The starting design is an antibody Fv against an archaeal protein containing a methylated-DNA-[protein]-cysteine S-methyltransferase DNA binding domain, and both of its chains rest on the target. Every structure and effect described here comes from a computational model, with nothing measured.

Target: MKHKTQFERDVLVATYRIPKGKLSTYKRIAMKIGRPKAYRAVANALHKNPLWPIIPCHRVVSSDGSFSGPKKGANARRNSLEKEGIPIIDGKAKITSQTLF

Starting Fv: VH: QVQLVQSGAEVKKPGASVKVSCKGSGYNFEFHDMHWVRQAPGQRLEWIGEIEVLVSEAYYNQKFKGRVTLTVDISASTAYMELSSLRSEDTAVYYCAREGLDSDPEPNTLVWGQGTLVTVSS VL: DVVMTQSPLSLPVTPGEPASISCRSSQSLVDYSGYNNLNWYLQKPGQSPQLLIYGASNRASGVPDRFSGSGSGTDFTLKISRVEAEDVGVYYCMQGFQWPLTFGQGTKVEIK

Numbering runs sequentially along each chain. H: and L: mark the antibody's heavy and light chains, and unprefixed residues are the target's.

Acidic H:Asp33, H:Glu52, H:Glu57 and H:Glu99 face a basic patch made of Lys27, Arg28 and Lys37. CDR-H2 reaches Thr96 and Ser97, while CDR-H3 lies against Tyr39 and the loop around Ser63. CDR-L1 covers the helix carrying Arg40, Ala41 and Asn44, and CDR-L3 follows the loop from Gly34 to Lys37.

The first mutant combines H:V55L and L:G96S. The valine touches Ser97, and the glycine makes a backbone hydrogen bond with Lys37. The pair is expected to enhance affinity and becomes the current lead. H:Leu55 reaches Leu100 as well as Ser97, and L:Ser96 rests against Lys37. Fuller packing at either site could explain the gain.

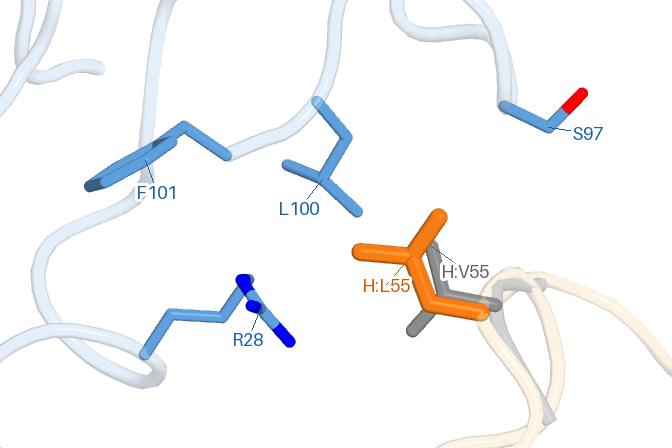
H:V55L near Ser97 and Leu100, with the old side chain in gray, the new one in orange and target residues in blue. Dashes in these pictures mark polar contacts in a single prediction; a bond that most other predictions lack is treated as absent in the text.

Next, H:L55I alters that same leucine, while L:Q98H replaces a glutamine that only grazes Gly34 and Pro36. Computed binding goes down sharply. The isoleucine keeps Ser97 but loses Leu100, and the histidine finds no steady partner. Branching close to the backbone may suit H:55 poorly, although the two mutations are not separated.

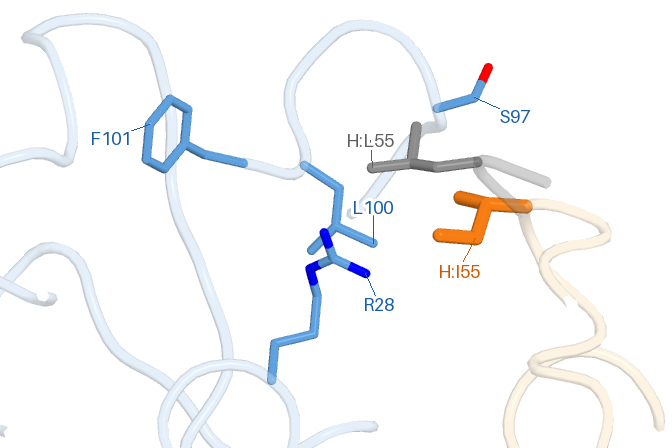
H:L55I beside Arg28, Ser97 and Leu100.

H:L54V shortens a leucine lying on Thr96, Ser97 and Leu100, and L:S96R replaces the serine beside Lys37. This is a far poorer predicted binder. The model cannot place it reliably, so there are no contacts to read. Lost hydrophobic reach and a positive charge next to Lys37 are both plausible causes.

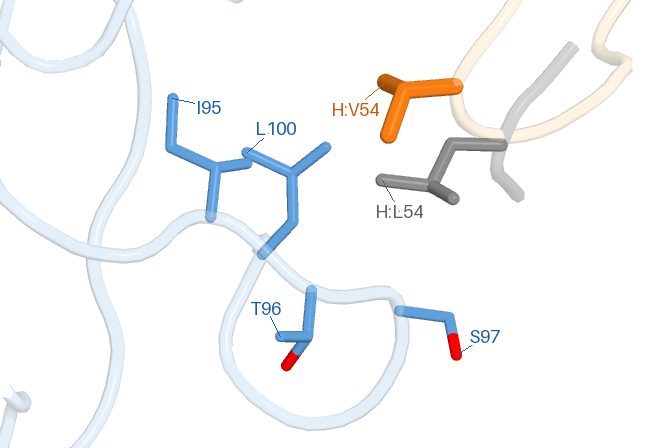
H:L54V among Ile95, Thr96, Ser97 and Leu100.

H:L55V restores valine in place of the leucine on Ser97 and Leu100. It comes with H:D102P, at an aspartate that touches Tyr39 and hydrogen bonds to the backbone and side chain of Ser63. The combination is expected to reduce affinity. Valine retains only Leu100, while proline touches Lys27, Tyr39 and Ser63 without the hydrogen bonds, whose loss probably contributes.

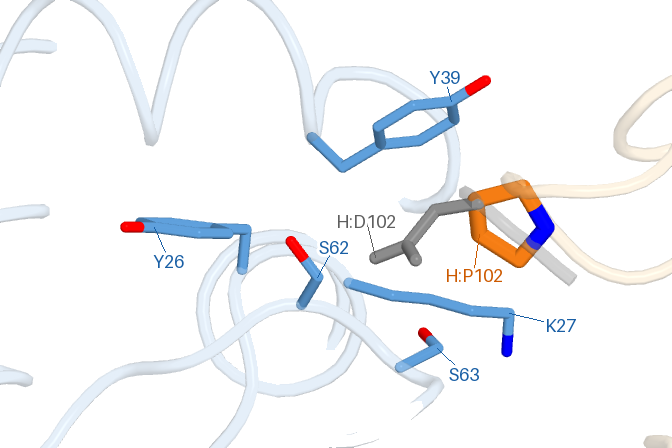
H:D102P with Lys27, Tyr39 and Ser63.

H:E99W and L:S96W introduce tryptophans where a glutamate forms salt bridges with Lys27 and Lys37 and a serine touches Lys37. The change is predicted to be severely damaging, and no dependable complex emerges. It likely crowds Lys37 while removing a countercharge.

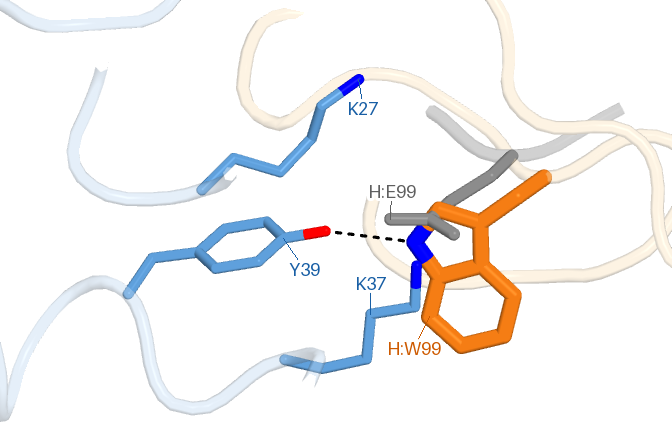
H:E99W near Lys27, Lys37 and Tyr39.

H:D102E lengthens the aspartate bonded to Ser63. Its companion, L:Y32K, replaces a tyrosine that contacts Phe7, Glu8, Ala41, Asn44 and Ala45 and hydrogen bonds to Glu8 and Lys48. The mutant is expected to be a weaker binder. Glutamate preserves the Ser63 bonds, but lysine keeps only Phe7 and Ala41. That points toward the missing aromatic ring, though other CDR-H3 contacts slip too.

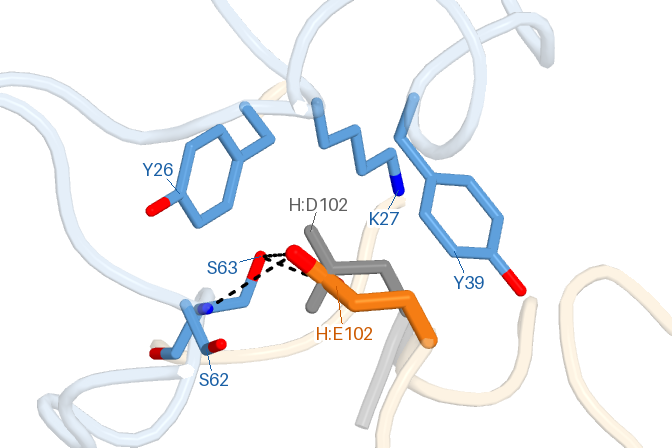
H:D102E beside Tyr39, Ser62 and Ser63.

H:D102R reverses the charge at the Ser63 site, and L:F97L removes a ring lying against Arg35. Computed binding falls steeply, leaving no trustworthy pose. Arginine is presumably a poor substitute for a compact hydrogen bond acceptor, especially near Lys27, but the leucine's share is unknown.

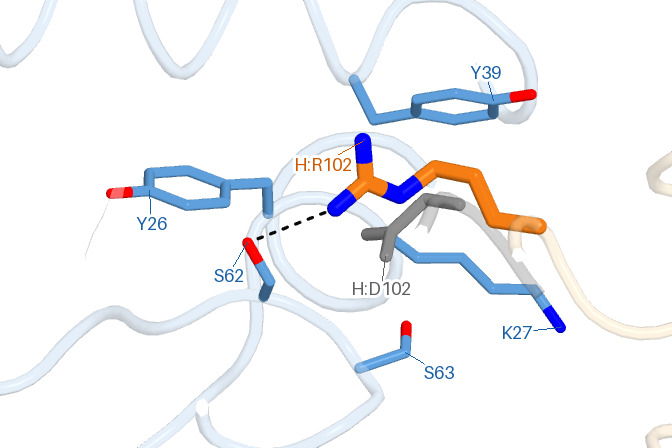
H:D102R with Lys27, Tyr39 and Ser63.

H:Y59P and L:D31G change a tyrosine touching Met31 and an aspartate touching Ala41. Together they are expected to reduce affinity greatly. With the binding geometry unresolved, contacts offer no explanation. Proline might distort the strand beside the CDR-H2 tip, and glycine might loosen CDR-L1.

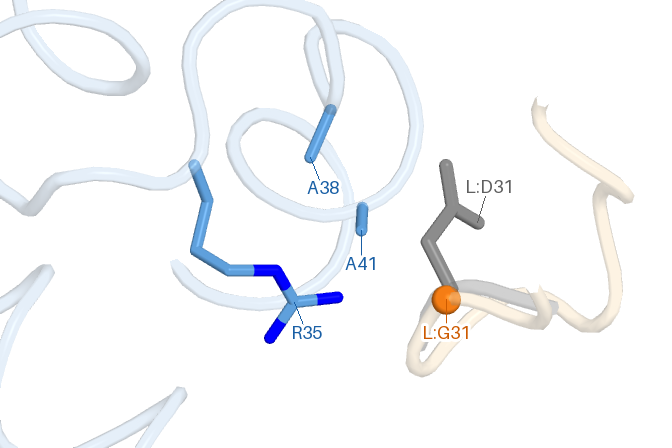
L:D31G near Arg35, Ala38 and Ala41.

H:F31M and L:L101Y involve residues that merely brush Ile95 and Pro36, respectively. The pair is predicted to be tolerated, with essentially no change, and is not carried forward. Methionine settles on Ile95 and tyrosine on Pro36 and Lys37, but Lys37 loses its salt bridge to H:Glu50 and its backbone hydrogen bond to H:Asn108. Gains and losses may cancel.

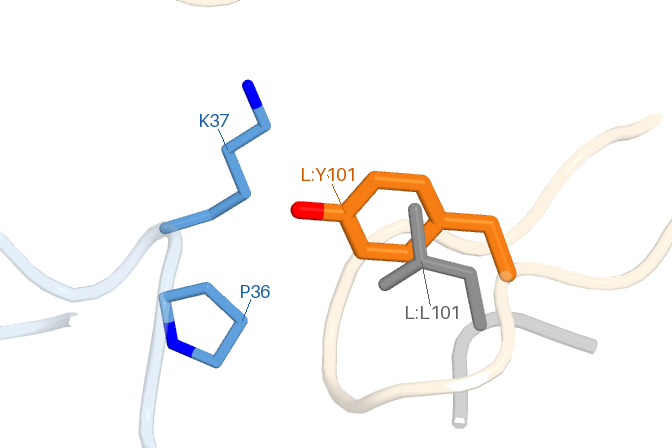
L:L101Y beside Pro36 and Lys37.

H:E50I replaces the glutamate that lies on Met31 and pairs with Lys37, while L:S96W again enlarges the serine at Lys37. The result is a poorer predicted binder. Isoleucine keeps Met31 but cannot form the salt bridge, a likely cost. The tryptophan does fit against Lys37 here, so bulk at L:96 need not prevent a modelled complex.

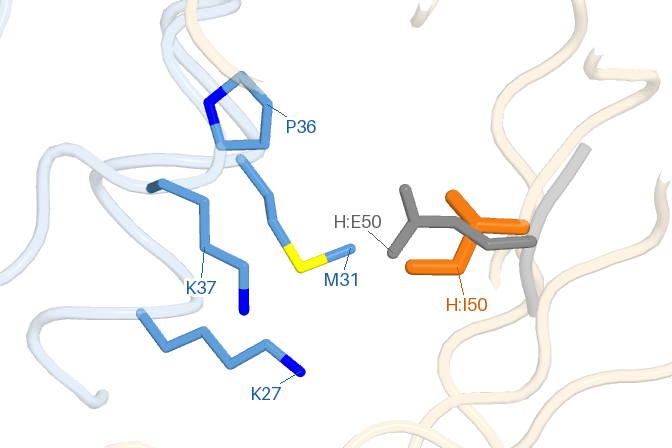
H:E50I with Met31 and Lys37.

H:E99L and L:D31N each remove a negative charge, one paired with Lys27 and Lys37, the other next to Ala41. Computed binding drops a long way, and the model settles on no clear arrangement. Both mutants lacking H:Glu99 fare this way, suggesting that its charge matters, though each carries a second mutation.

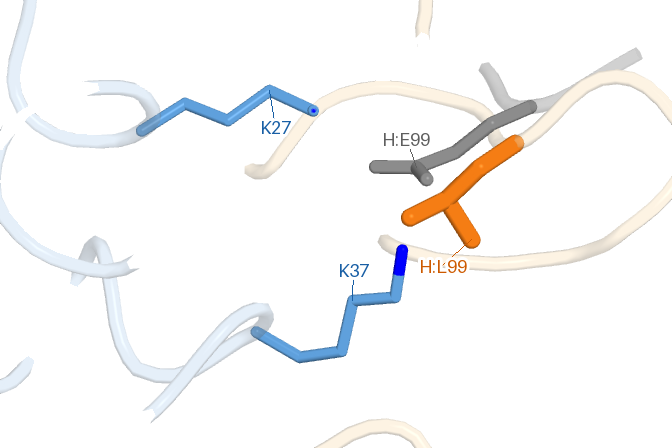
H:E99L laid onto the earlier design's pose, near Lys27 and Lys37.

L:N37L is paired with L:Q98H. The asparagine only skims Lys37, as the glutamine does Gly34 and Pro36. This mutant is expected to be a stronger binder and takes over as the current lead. Leucine packs against Lys37 and Ala38, and histidine hydrogen bonds to Arg35. Lys37 also gains a salt bridge to H:Asp33 and a backbone hydrogen bond to L:Ser96, so a closer fit around this loop is the likely benefit. Since L:Q98H also accompanies H:L55I above, suspicion for that loss shifts toward the isoleucine.

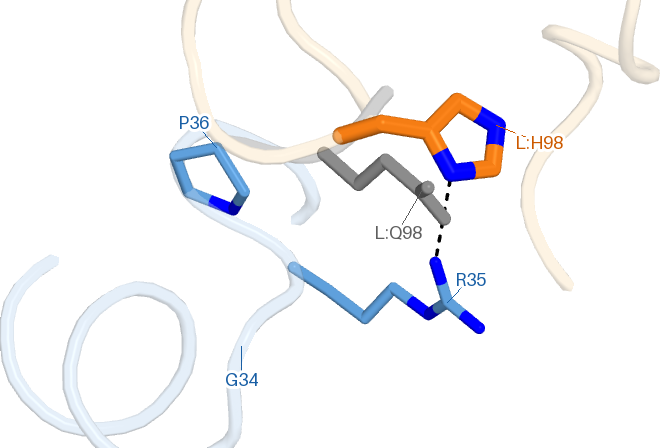
L:Q98H alongside Gly34, Arg35 and Pro36.

On this new background, H:L55S shrinks the leucine on Ser97 and Leu100, and H:S103Y enlarges a serine touching Asp64. The pair is predicted to be highly damaging. Tyrosine contacts Ser62 and hydrogen bonds to Asp64, yet H:Ser55 hardly reaches Arg28 or Leu100, and H:Leu54 loses Ser97. The weakened CDR-H2 packing may outweigh anything the tyrosine adds.

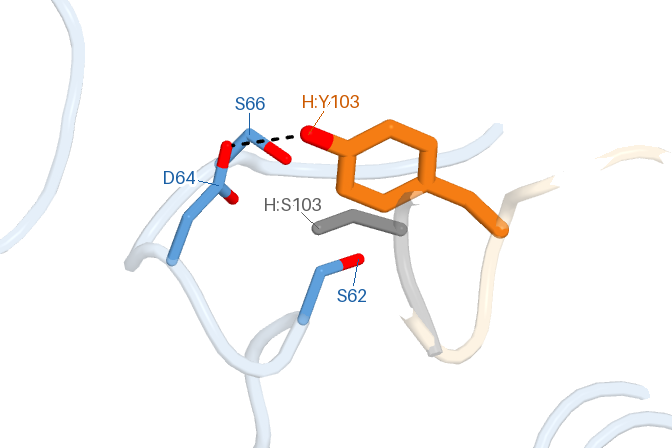
H:S103Y near Ser62, Asp64 and Ser66.

L:L37T and L:S96R change the leucine on Lys37 and Ala38 and the serine whose backbone bonds to Lys37. A much weaker binder is expected, with no reliable placement. As with the earlier L:S96R mutant, repulsion from Lys37 is a reasonable guess, perhaps compounded by threonine's shorter reach.

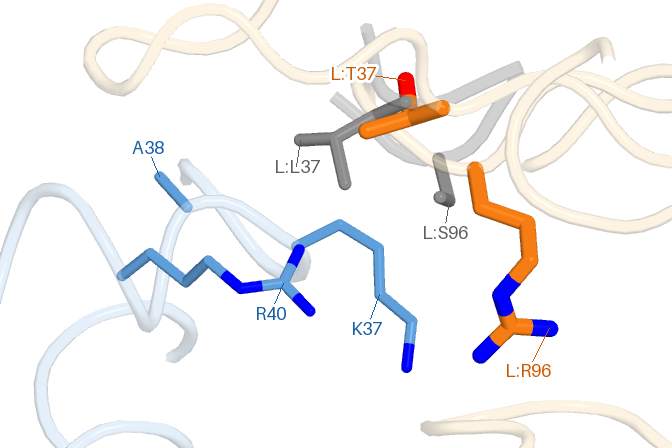
L:S96R and L:L37T with Lys37, Ala38 and Arg40.

H:D102Q and H:S103Y alter neighbors in CDR-H3. In the current lead, the aspartate touches Ser62 and hydrogen bonds with Tyr39 and Ser63, while the serine touches Asp64. Computed binding goes down heavily, and the pose is too uncertain to interpret. The lost carboxylate may matter, but both mutants carrying H:S103Y show large losses, so the tyrosine is also suspect.

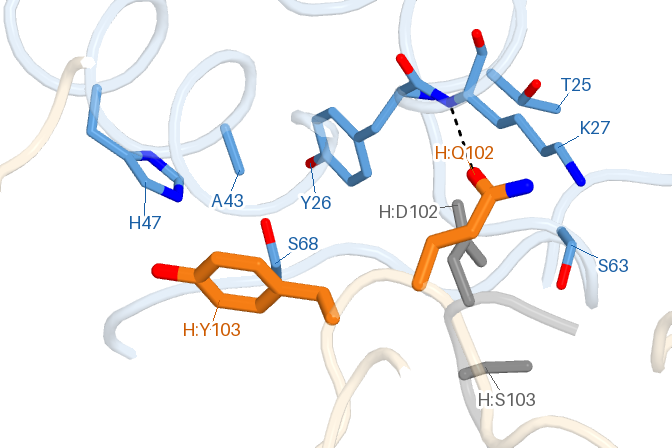
H:D102Q and H:S103Y with Tyr26, Lys27 and Ser63.

H:P107G replaces a proline resting on Tyr39, and L:S33T adds a methyl group to a serine touching Arg40. The combination is predicted to be advantageous and becomes the current lead. Threonine now lies against Ala41 and Asn44, while glycine scarcely meets Tyr39. H:Phe31 and H:Leu101 reach Asp64, and H:Asp102 bonds to the Lys27 backbone, although H:Glu99 loses its salt bridge to Lys27. Better helix packing, a CDR-H3 freed to resettle, or both could be responsible.

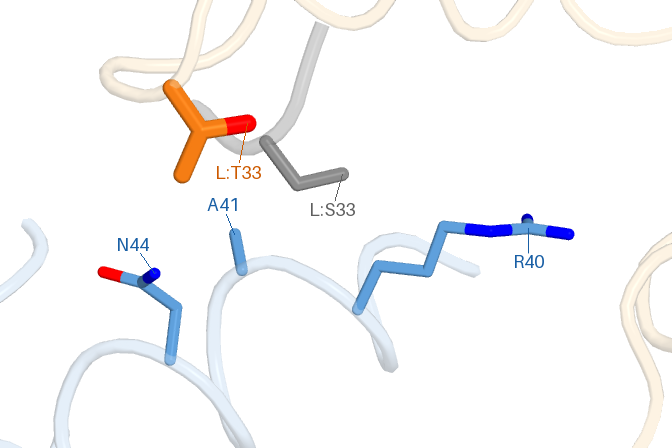
L:S33T beside Arg40, Ala41 and Asn44.

That mutant is the best overall and a far better predicted binder than the start, with a confidently modelled interface. It carries H:V55L, H:P107G, L:S33T, L:N37L, L:G96S and L:Q98H.

Final Fv: VH: QVQLVQSGAEVKKPGASVKVSCKGSGYNFEFHDMHWVRQAPGQRLEWIGEIEVLLSEAYYNQKFKGRVTLTVDISASTAYMELSSLRSEDTAVYYCAREGLDSDPEGNTLVWGQGTLVTVSS VL: DVVMTQSPLSLPVTPGEPASISCRSSQSLVDYTGYNLLNWYLQKPGQSPQLLIYGASNRASGVPDRFSGSGSGTDFTLKISRVEAEDVGVYYCMQSFHWPLTFGQGTKVEIK

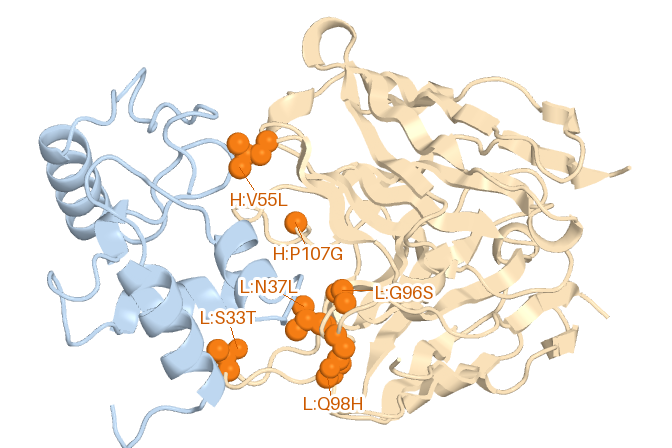
The final complex, with the target in pale blue, the antibody in pale orange and side chains that differ from the start as orange spheres.

For this target, the predictions favor surrounding Lys37 with both charge and packing: acids at H:33, H:50 and H:99, leucine at L:37 and a small serine at L:96. They favor leucines at H:54 and H:55 for the patch around Leu100, and aspartate at H:102 to hydrogen bond with Ser63 and nearby backbone. Tyrosine at L:32 and threonine at L:33 suit the Ala41 helix, while L:Phe97, L:His98 and L:Trp99 cover the Arg35 loop. Glycine at H:107 is compatible with this arrangement.

The predictions argue against stripping acids from around Lys37, putting positive charge at L:96, H:102 or L:32, swapping the CDR-H2 leucines for smaller or beta-branched residues, and placing tyrosine at H:103. Because the mutations all come in pairs, each preference for a single position remains an inference.